Substitutions in a helical minibinder against an AsnC/Lrp ligand binding domain

The target is a transcription regulator AsnC/Lrp ligand binding domain-containing protein from Actinomycetota.

Target sequence: MGFDVEVVVTLKAAPTDVLMKELDHHFEVAGHQPGTKTVELIEHVAVADEADAIAFVKSLVLEAIPPNAVITSITAIPG

Starting binder: MSKRERERRRLEIREEYEAKFESLISSAIAQMEYIFEKLIEVLEDPDSEDAEERLQFLMKRFLNTINFFSSKFKKELEEYEEALEEAEEEEQ

Modelled complex:
Amino acid sequence: MGFDVEVVVTLKAAPTDVLMKELDHHFEVAGHQPGTKTVELIEHVAVADEADAIAFVKSLVLEAIPPNAVITSITAIPG
Amino acid sequence: MSKRERERRRLEIREEYEAKFESLISSAIAQMEYIFEKLIEVLEDPDSEDAEERLQFLMKRFLNTINFFSSKFKKELEEYEEALEEAEEEEQ
């Protein structure tokens, strides 16, 4: 029971290696495709309600990213 | 609205929010159990170079869980109280 919550973050500039190391430390998956300003995050939560899972992971991501970054996508996948 | 209709409306509101509170509590417990399972895994391999960092991270996750669900519970409780007040308010 739970969700894999996938989050896409758009940054002002391409992420630094320092930021990527920190995100990889905080989230189950942190990825960045070279040449883009986006970071892809995945975090598993055991939360039973989809809306709660999305809101919880959103709060975790907002705490971890730079203040000028924007979450452009959040998707919860059962599993 | 008659007294019977107001009583039925209040019962409907109570039942709706009881379900929301039960779901919220269940989610919080499930998430804490998940974090606890991860903690046990770290303690079973204490020789790992990153064991201390993982423990500190898991404790932070536990706090994040408490803060998030506590805040959400307060918000839903306020909404419940507002819903009851609206149902009690009649046109004067």

All structures and effects on binding described here are computed judgments of a modelled interface, not measurements.

The binder bearing glycine in place of Ser27 and arginine in place of Lys38 is predicted to stick to the target less well than the starting design. Ser27, in the first helix, lies against target Val47 and hydrogen-bonds to the backbone of Ala48. Glycine only grazes this loop, and neither residue at position 38 makes a lasting contact. The binder shifts, and its Gln31 loses a hydrogen bond to the backbone of target Ala46. The starting design remains the running best.

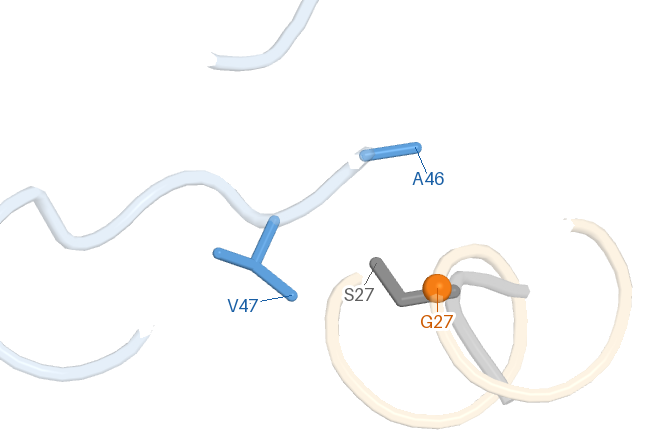
Glycine in place of Ser27 near target Ala46 and Val47, with the old binder overlaid on the new pose (old side chain gray, new orange, target residues blue). Only one of the repeated predictions is pictured each time, with dashes for its possible hydrogen bonds; the text goes by what most predictions agree on, which may be fewer bonds.

With arginine in place of Tyr34 and valine in place of Lys72, the complex is predicted to form less readily. Tyr34 rests on target His44 and Ala46, while Lys72, in the second helix, forms a salt bridge with target Asp52. Removing both may weaken the hold of each helix, but the variant has no reliable pose to confirm this and is dropped.

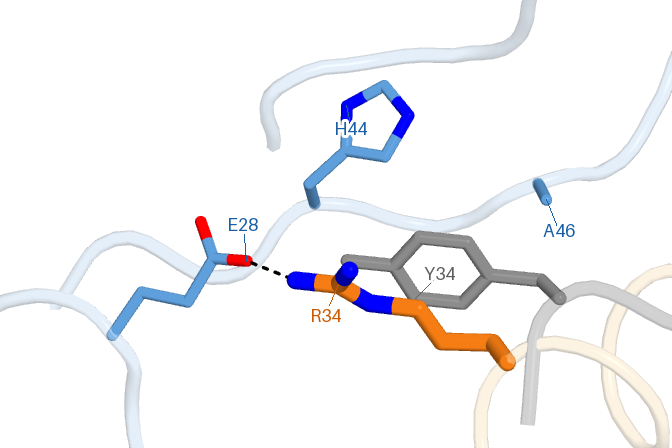
Arginine in place of Tyr34, with target Glu28, His44 and Ala46.

Arginine in place of Lys38, isoleucine in place of Phe57 and glutamine in place of Asn64 are together predicted to improve binding. Arg38 just reaches target Glu43, and Ile57 sits against target His25 where the phenylalanine met His26. Gln64, one methylene longer than asparagine, keeps both the contact with target Leu60 and the hydrogen bond to Glu63. No single substitution can be credited, and all three enter the running best.

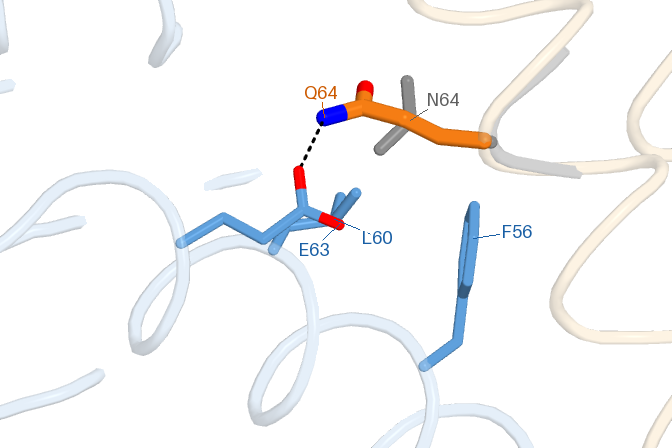
Glutamine in place of Asn64, with target Phe56, Leu60 and Glu63.

For leucine in place of Ala30, threonine in place of Gln31 and asparagine in place of Thr65, the predicted affinity falls far below the running best. Ala30 touches target Ala46, Gln31 bonds to that residue's backbone and lies on Val45 and Phe56, and Thr65 only brushes Phe56. The variant cannot be placed with confidence and is discarded. Leucine may crowd the target loop, and threonine may be too short to keep the bond.

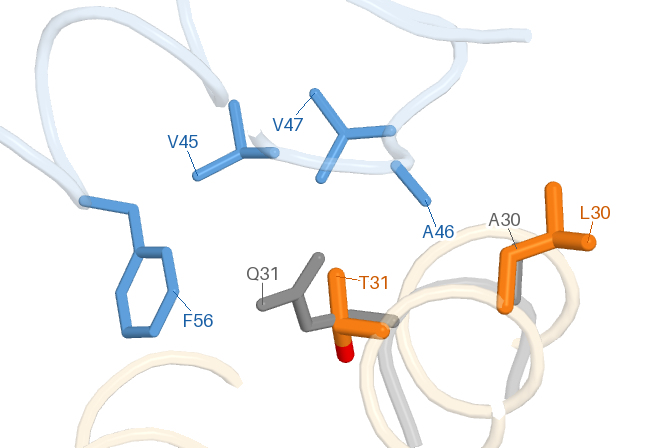
Threonine in place of Gln31 and leucine in place of Ala30, with target Val45, Ala46, Val47 and Phe56.

If the binder is given lysine in place of Glu22, aspartate in place of Gln31 and glycine in place of Leu58, it is expected to bind worse. Asp31 keeps the bond to target Ala46 but gives up Val45 and Phe56, and binder Arg61 loses its bond to the backbone of target His26. Positions 22 and 58 make no stable target contact, although glycine could loosen the second helix. None of the three is kept.

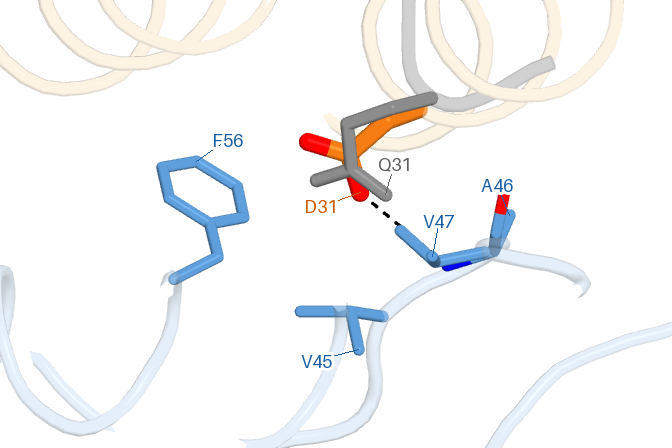
Aspartate in place of Gln31, with target Val45, Ala46, Val47 and Phe56.

The binder bearing glutamate in place of Ala30, aspartate in place of Gln31 and glutamate in place of Arg54 is predicted to stick far less well than the running best. Glu30 still touches target Ala46, Asp31 bonds to it while leaving Val45 and Phe56, and position 54 has no lasting partner before or after. Binder Arg61 and Glu53 lose their hydrogen bonds to target His26 and His25, respectively. Three added carboxylates may be unwelcome near an acidic target, and the variant is set aside.

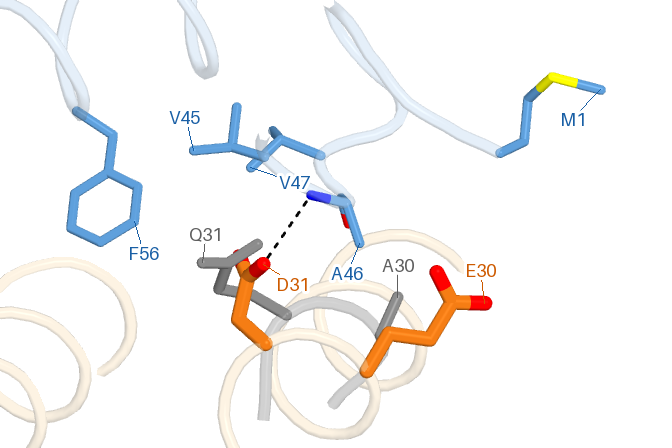
Aspartate in place of Gln31 and glutamate in place of Ala30, with target Val45, Ala46, Val47 and Phe56.

With aspartate in place of Gln31, arginine in place of Tyr34 and histidine in place of Glu53, the modelled complex forms more readily. Asp31 keeps the backbone bond and lies on target Val45 and Ala46. Arg34 retains the tyrosine's contact with target His44 and adds a salt bridge to Glu28, while His53 bonds to target Glu22 instead of His25. Binder Asp50 gains a salt bridge to target Lys21, and Ser27 moves its backbone bond from target Ala48 to Ala46. Asp31 and Arg34 each appeared in poorer variants, so their value probably depends on the accompanying changes. All three substitutions are carried forward.

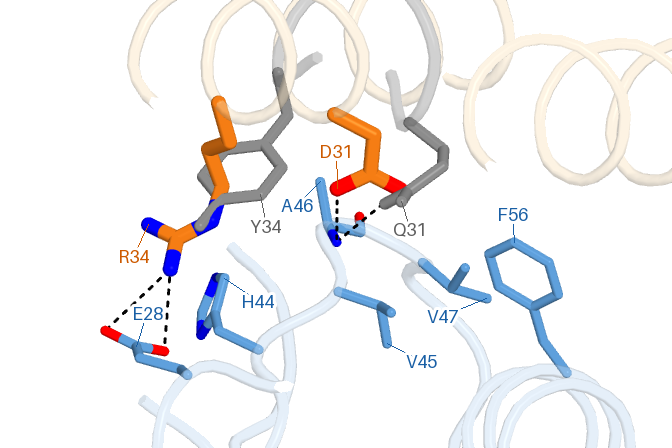
Aspartate in place of Gln31 and arginine in place of Tyr34, with target Glu28, His44, Val45 and Ala46.

Tyrosine in place of Phe69, on its own, improves predicted binding. The phenylalanine barely reaches target Val47, and the tyrosine lightly touches both Ala46 and Val47. A hydroxyl could suit the exposed backbone of this loop, but these faint contacts do not explain the gain. Tyr69 joins the running best.

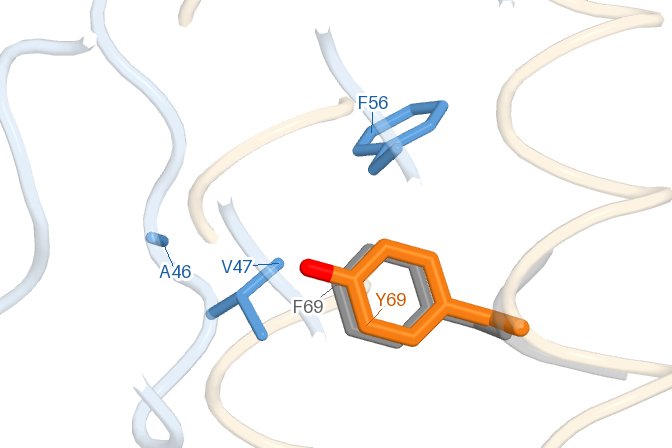
Tyrosine in place of Phe69, with target Ala46, Val47 and Phe56.

For lysine in place of Arg61, the computed affinity declines from the running best. Lysine preserves the hydrogen bond to the backbone of target His26 and the salt bridge with Glu43, but no longer lies against target Leu60. Positive charge alone thus seems insufficient, and the longer arginine with its flat guanidinium group probably fills the site better. Arg61 stays.

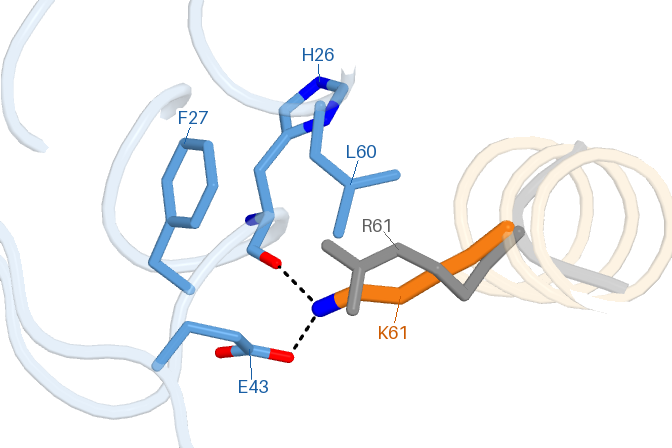
Lysine in place of Arg61, with target His26, Phe27, Glu43 and Leu60.

Given glycine in place of Ser27, glutamate in place of Asp31 and valine in place of Arg61, the binder is expected to bind far worse. No dependable pose emerges. Ser27 and Asp31 both bond to the backbone of target Ala46, and valine can supply neither of the polar links of Arg61, so both helices may lose their anchors at once. The running best is unchanged.

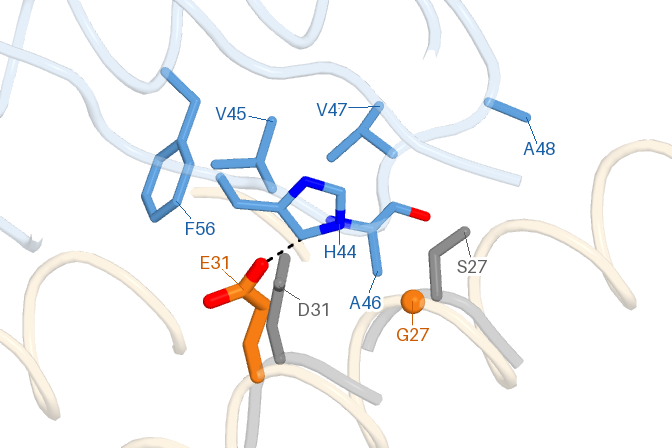
Glutamate in place of Asp31 and glycine in place of Ser27, with target Val45, Ala46, Val47 and Ala48.

The binder bearing lysines in place of Glu22 and Glu85 is predicted to stick about as well as the running best. Neither position engages the target before or after, which suggests that added positive charge does little without a partner. The pair is not adopted.

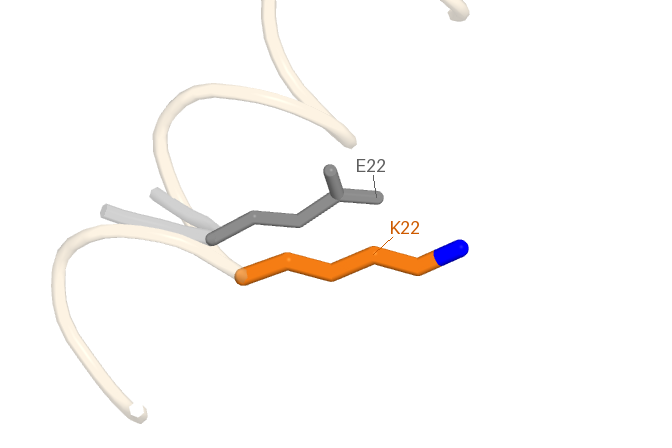
Lysine in place of binder Glu22, with no target residue near enough to draw.

With arginine in place of Glu7, leucine in place of Arg8 and aspartate in place of Ser23, the complex is predicted to form about as readily. Positions 7 and 8 lie outside the interface, and Asp23 gives up only a glancing contact with target Ala48. These substitutions are also left behind.

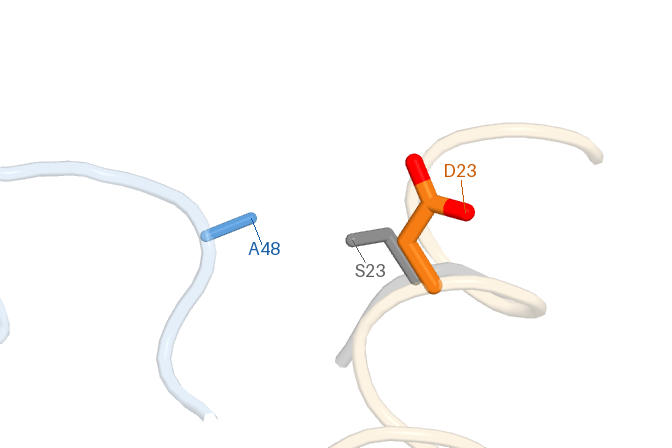
Aspartate in place of Ser23, with target Ala48.

Glycine in place of Ser27 and valine in place of Lys72 together strengthen binding in the prediction. Gly27 loses the serine's bond to target Ala46, and Val72 still rests on target Asp52 without the salt bridge. Elsewhere, binder Gln64 gains contact with target Phe56, Phe68 meets Val45, and Tyr69 hydrogen-bonds to the backbone of Val47. The smaller side chains may let the second helix settle closer. Both substitutions featured in poorer variants, so any benefit appears to depend on context. This variant becomes the running best.

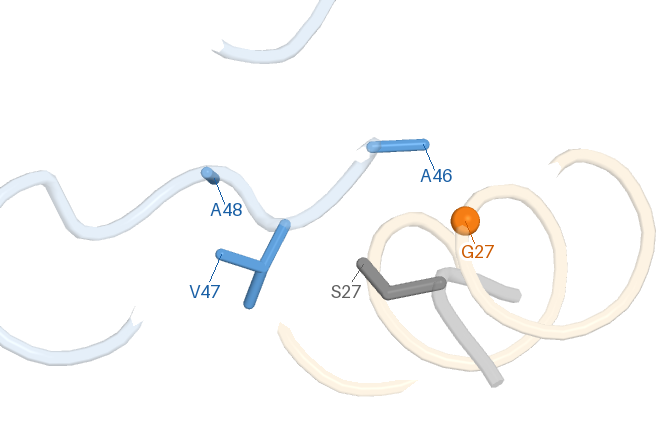
Glycine in place of Ser27, with target Ala46, Val47 and Ala48.

For aspartate in place of Ser23 and glutamate in place of Ser26, the predicted affinity is about level with the running best. Position 23 loses faint contacts with target Met1 and Ala48, and position 26 has no regular partner either way. Binder Glu76 no longer sits near the like-charged target Asp52, without evident benefit. The serines are retained.

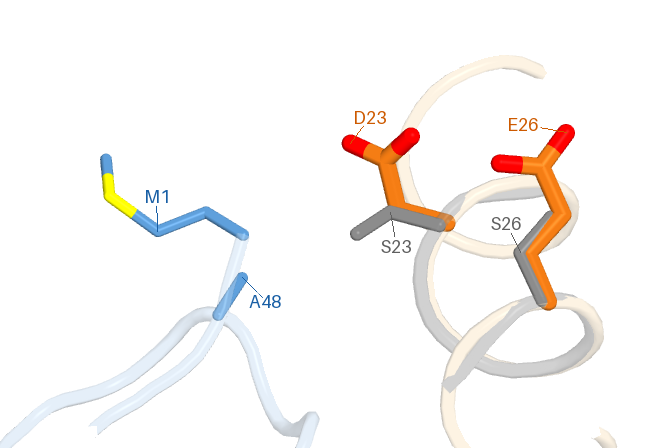
Aspartate in place of Ser23 and glutamate in place of Ser26, with target Met1 and Ala48.

If the binder is given isoleucine in place of Leu24, valine in place of Asp31 and asparagine in place of Gln64, it is expected to bind much worse. The pose is too uncertain to read. Leu24 only skims target Val47, but valine has no polar group to replace the bond from Asp31 to target Ala46, and asparagine may not span target Phe56, Leu60 and Glu63 as Gln64 does. The variant is not taken further.

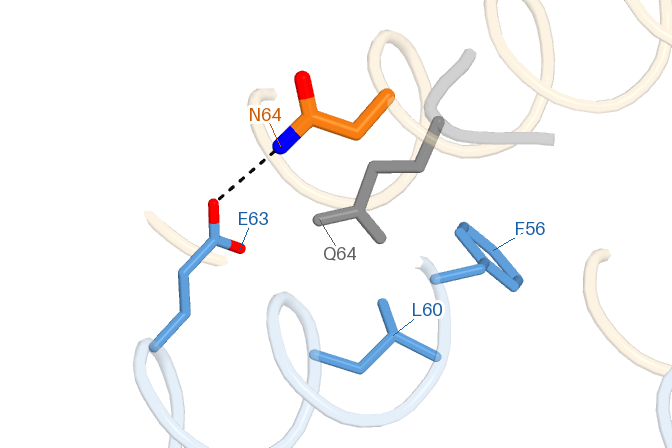
Asparagine in place of Gln64, with target Phe56, Leu60 and Glu63.

The binder bearing glutamate in place of Arg61 is predicted to stick far less well than the running best. It yields no trustworthy pose. Glutamate would face target Glu43 with a like charge and cannot donate a hydrogen bond to the backbone of His26, which plausibly explains so large a loss from one substitution. Arg61 is kept.

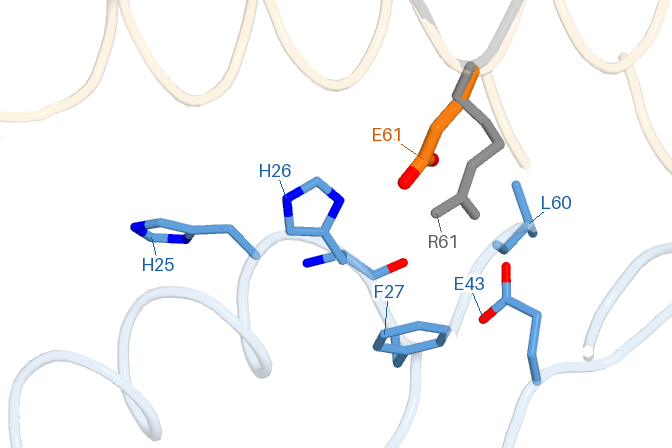
Glutamate in place of Arg61, with target His25, His26, Glu43 and Leu60.

The best design overall carries Gly27, Asp31, Arg34, Arg38, His53, Ile57, Gln64, Tyr69 and Val72. Its interface is modelled with confidence, and its predicted binding is far better than that of the starting design.

Final binder: MSKRERERRRLEIREEYEAKFESLISGAIADMERIFERLIEVLEDPDSEDAEHRLQILMKRFLQTINFYSSVFKKELEEYEEALEEAEEEEQ

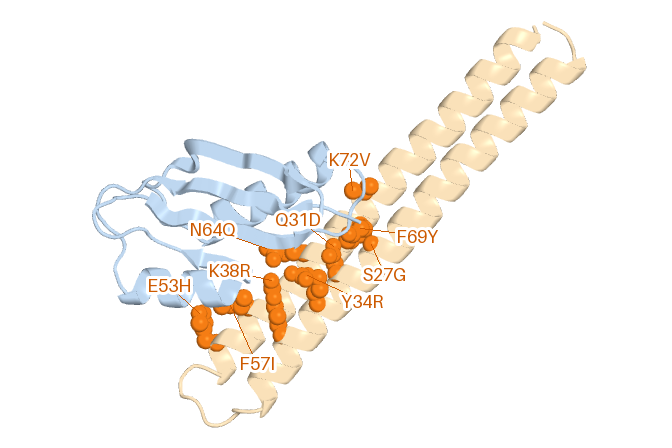
The final complex, with the target pale blue, the binder pale orange and side chains that differ from the start as orange spheres.

The predictions favor a binder that combines a nonpolar center with polar anchors. Phe68 covers target Val45, Val47, Asp52 and Phe56, while Gln64 lies on Phe56 and Leu60 and bonds to Glu63. The target's loop backbone takes hydrogen bonds from Asp31 at Ala46 and from Tyr69 at Val47. The clearest single-position preferences are tyrosine over phenylalanine at 69 and arginine at 61, which links target His26, Glu43 and Leu60.

Around this center, the favored design meets target Glu28, Glu43, Glu63 and Asp52 with Arg34, Arg38, Lys60 and Lys75, respectively. It also pairs Asp50 with target Lys21, His53 with target Glu22, and Ile57 with target His25 and His26. Small residues at 27 and 72 suit this arrangement, though they were not favored in every combination. The predictions argue against replacing Arg61, above all with an acid. On the weaker evidence of combined substitutions, they also disfavor enlarging Ala30 or putting threonine or valine at 31, and charge changes away from the interface offer little.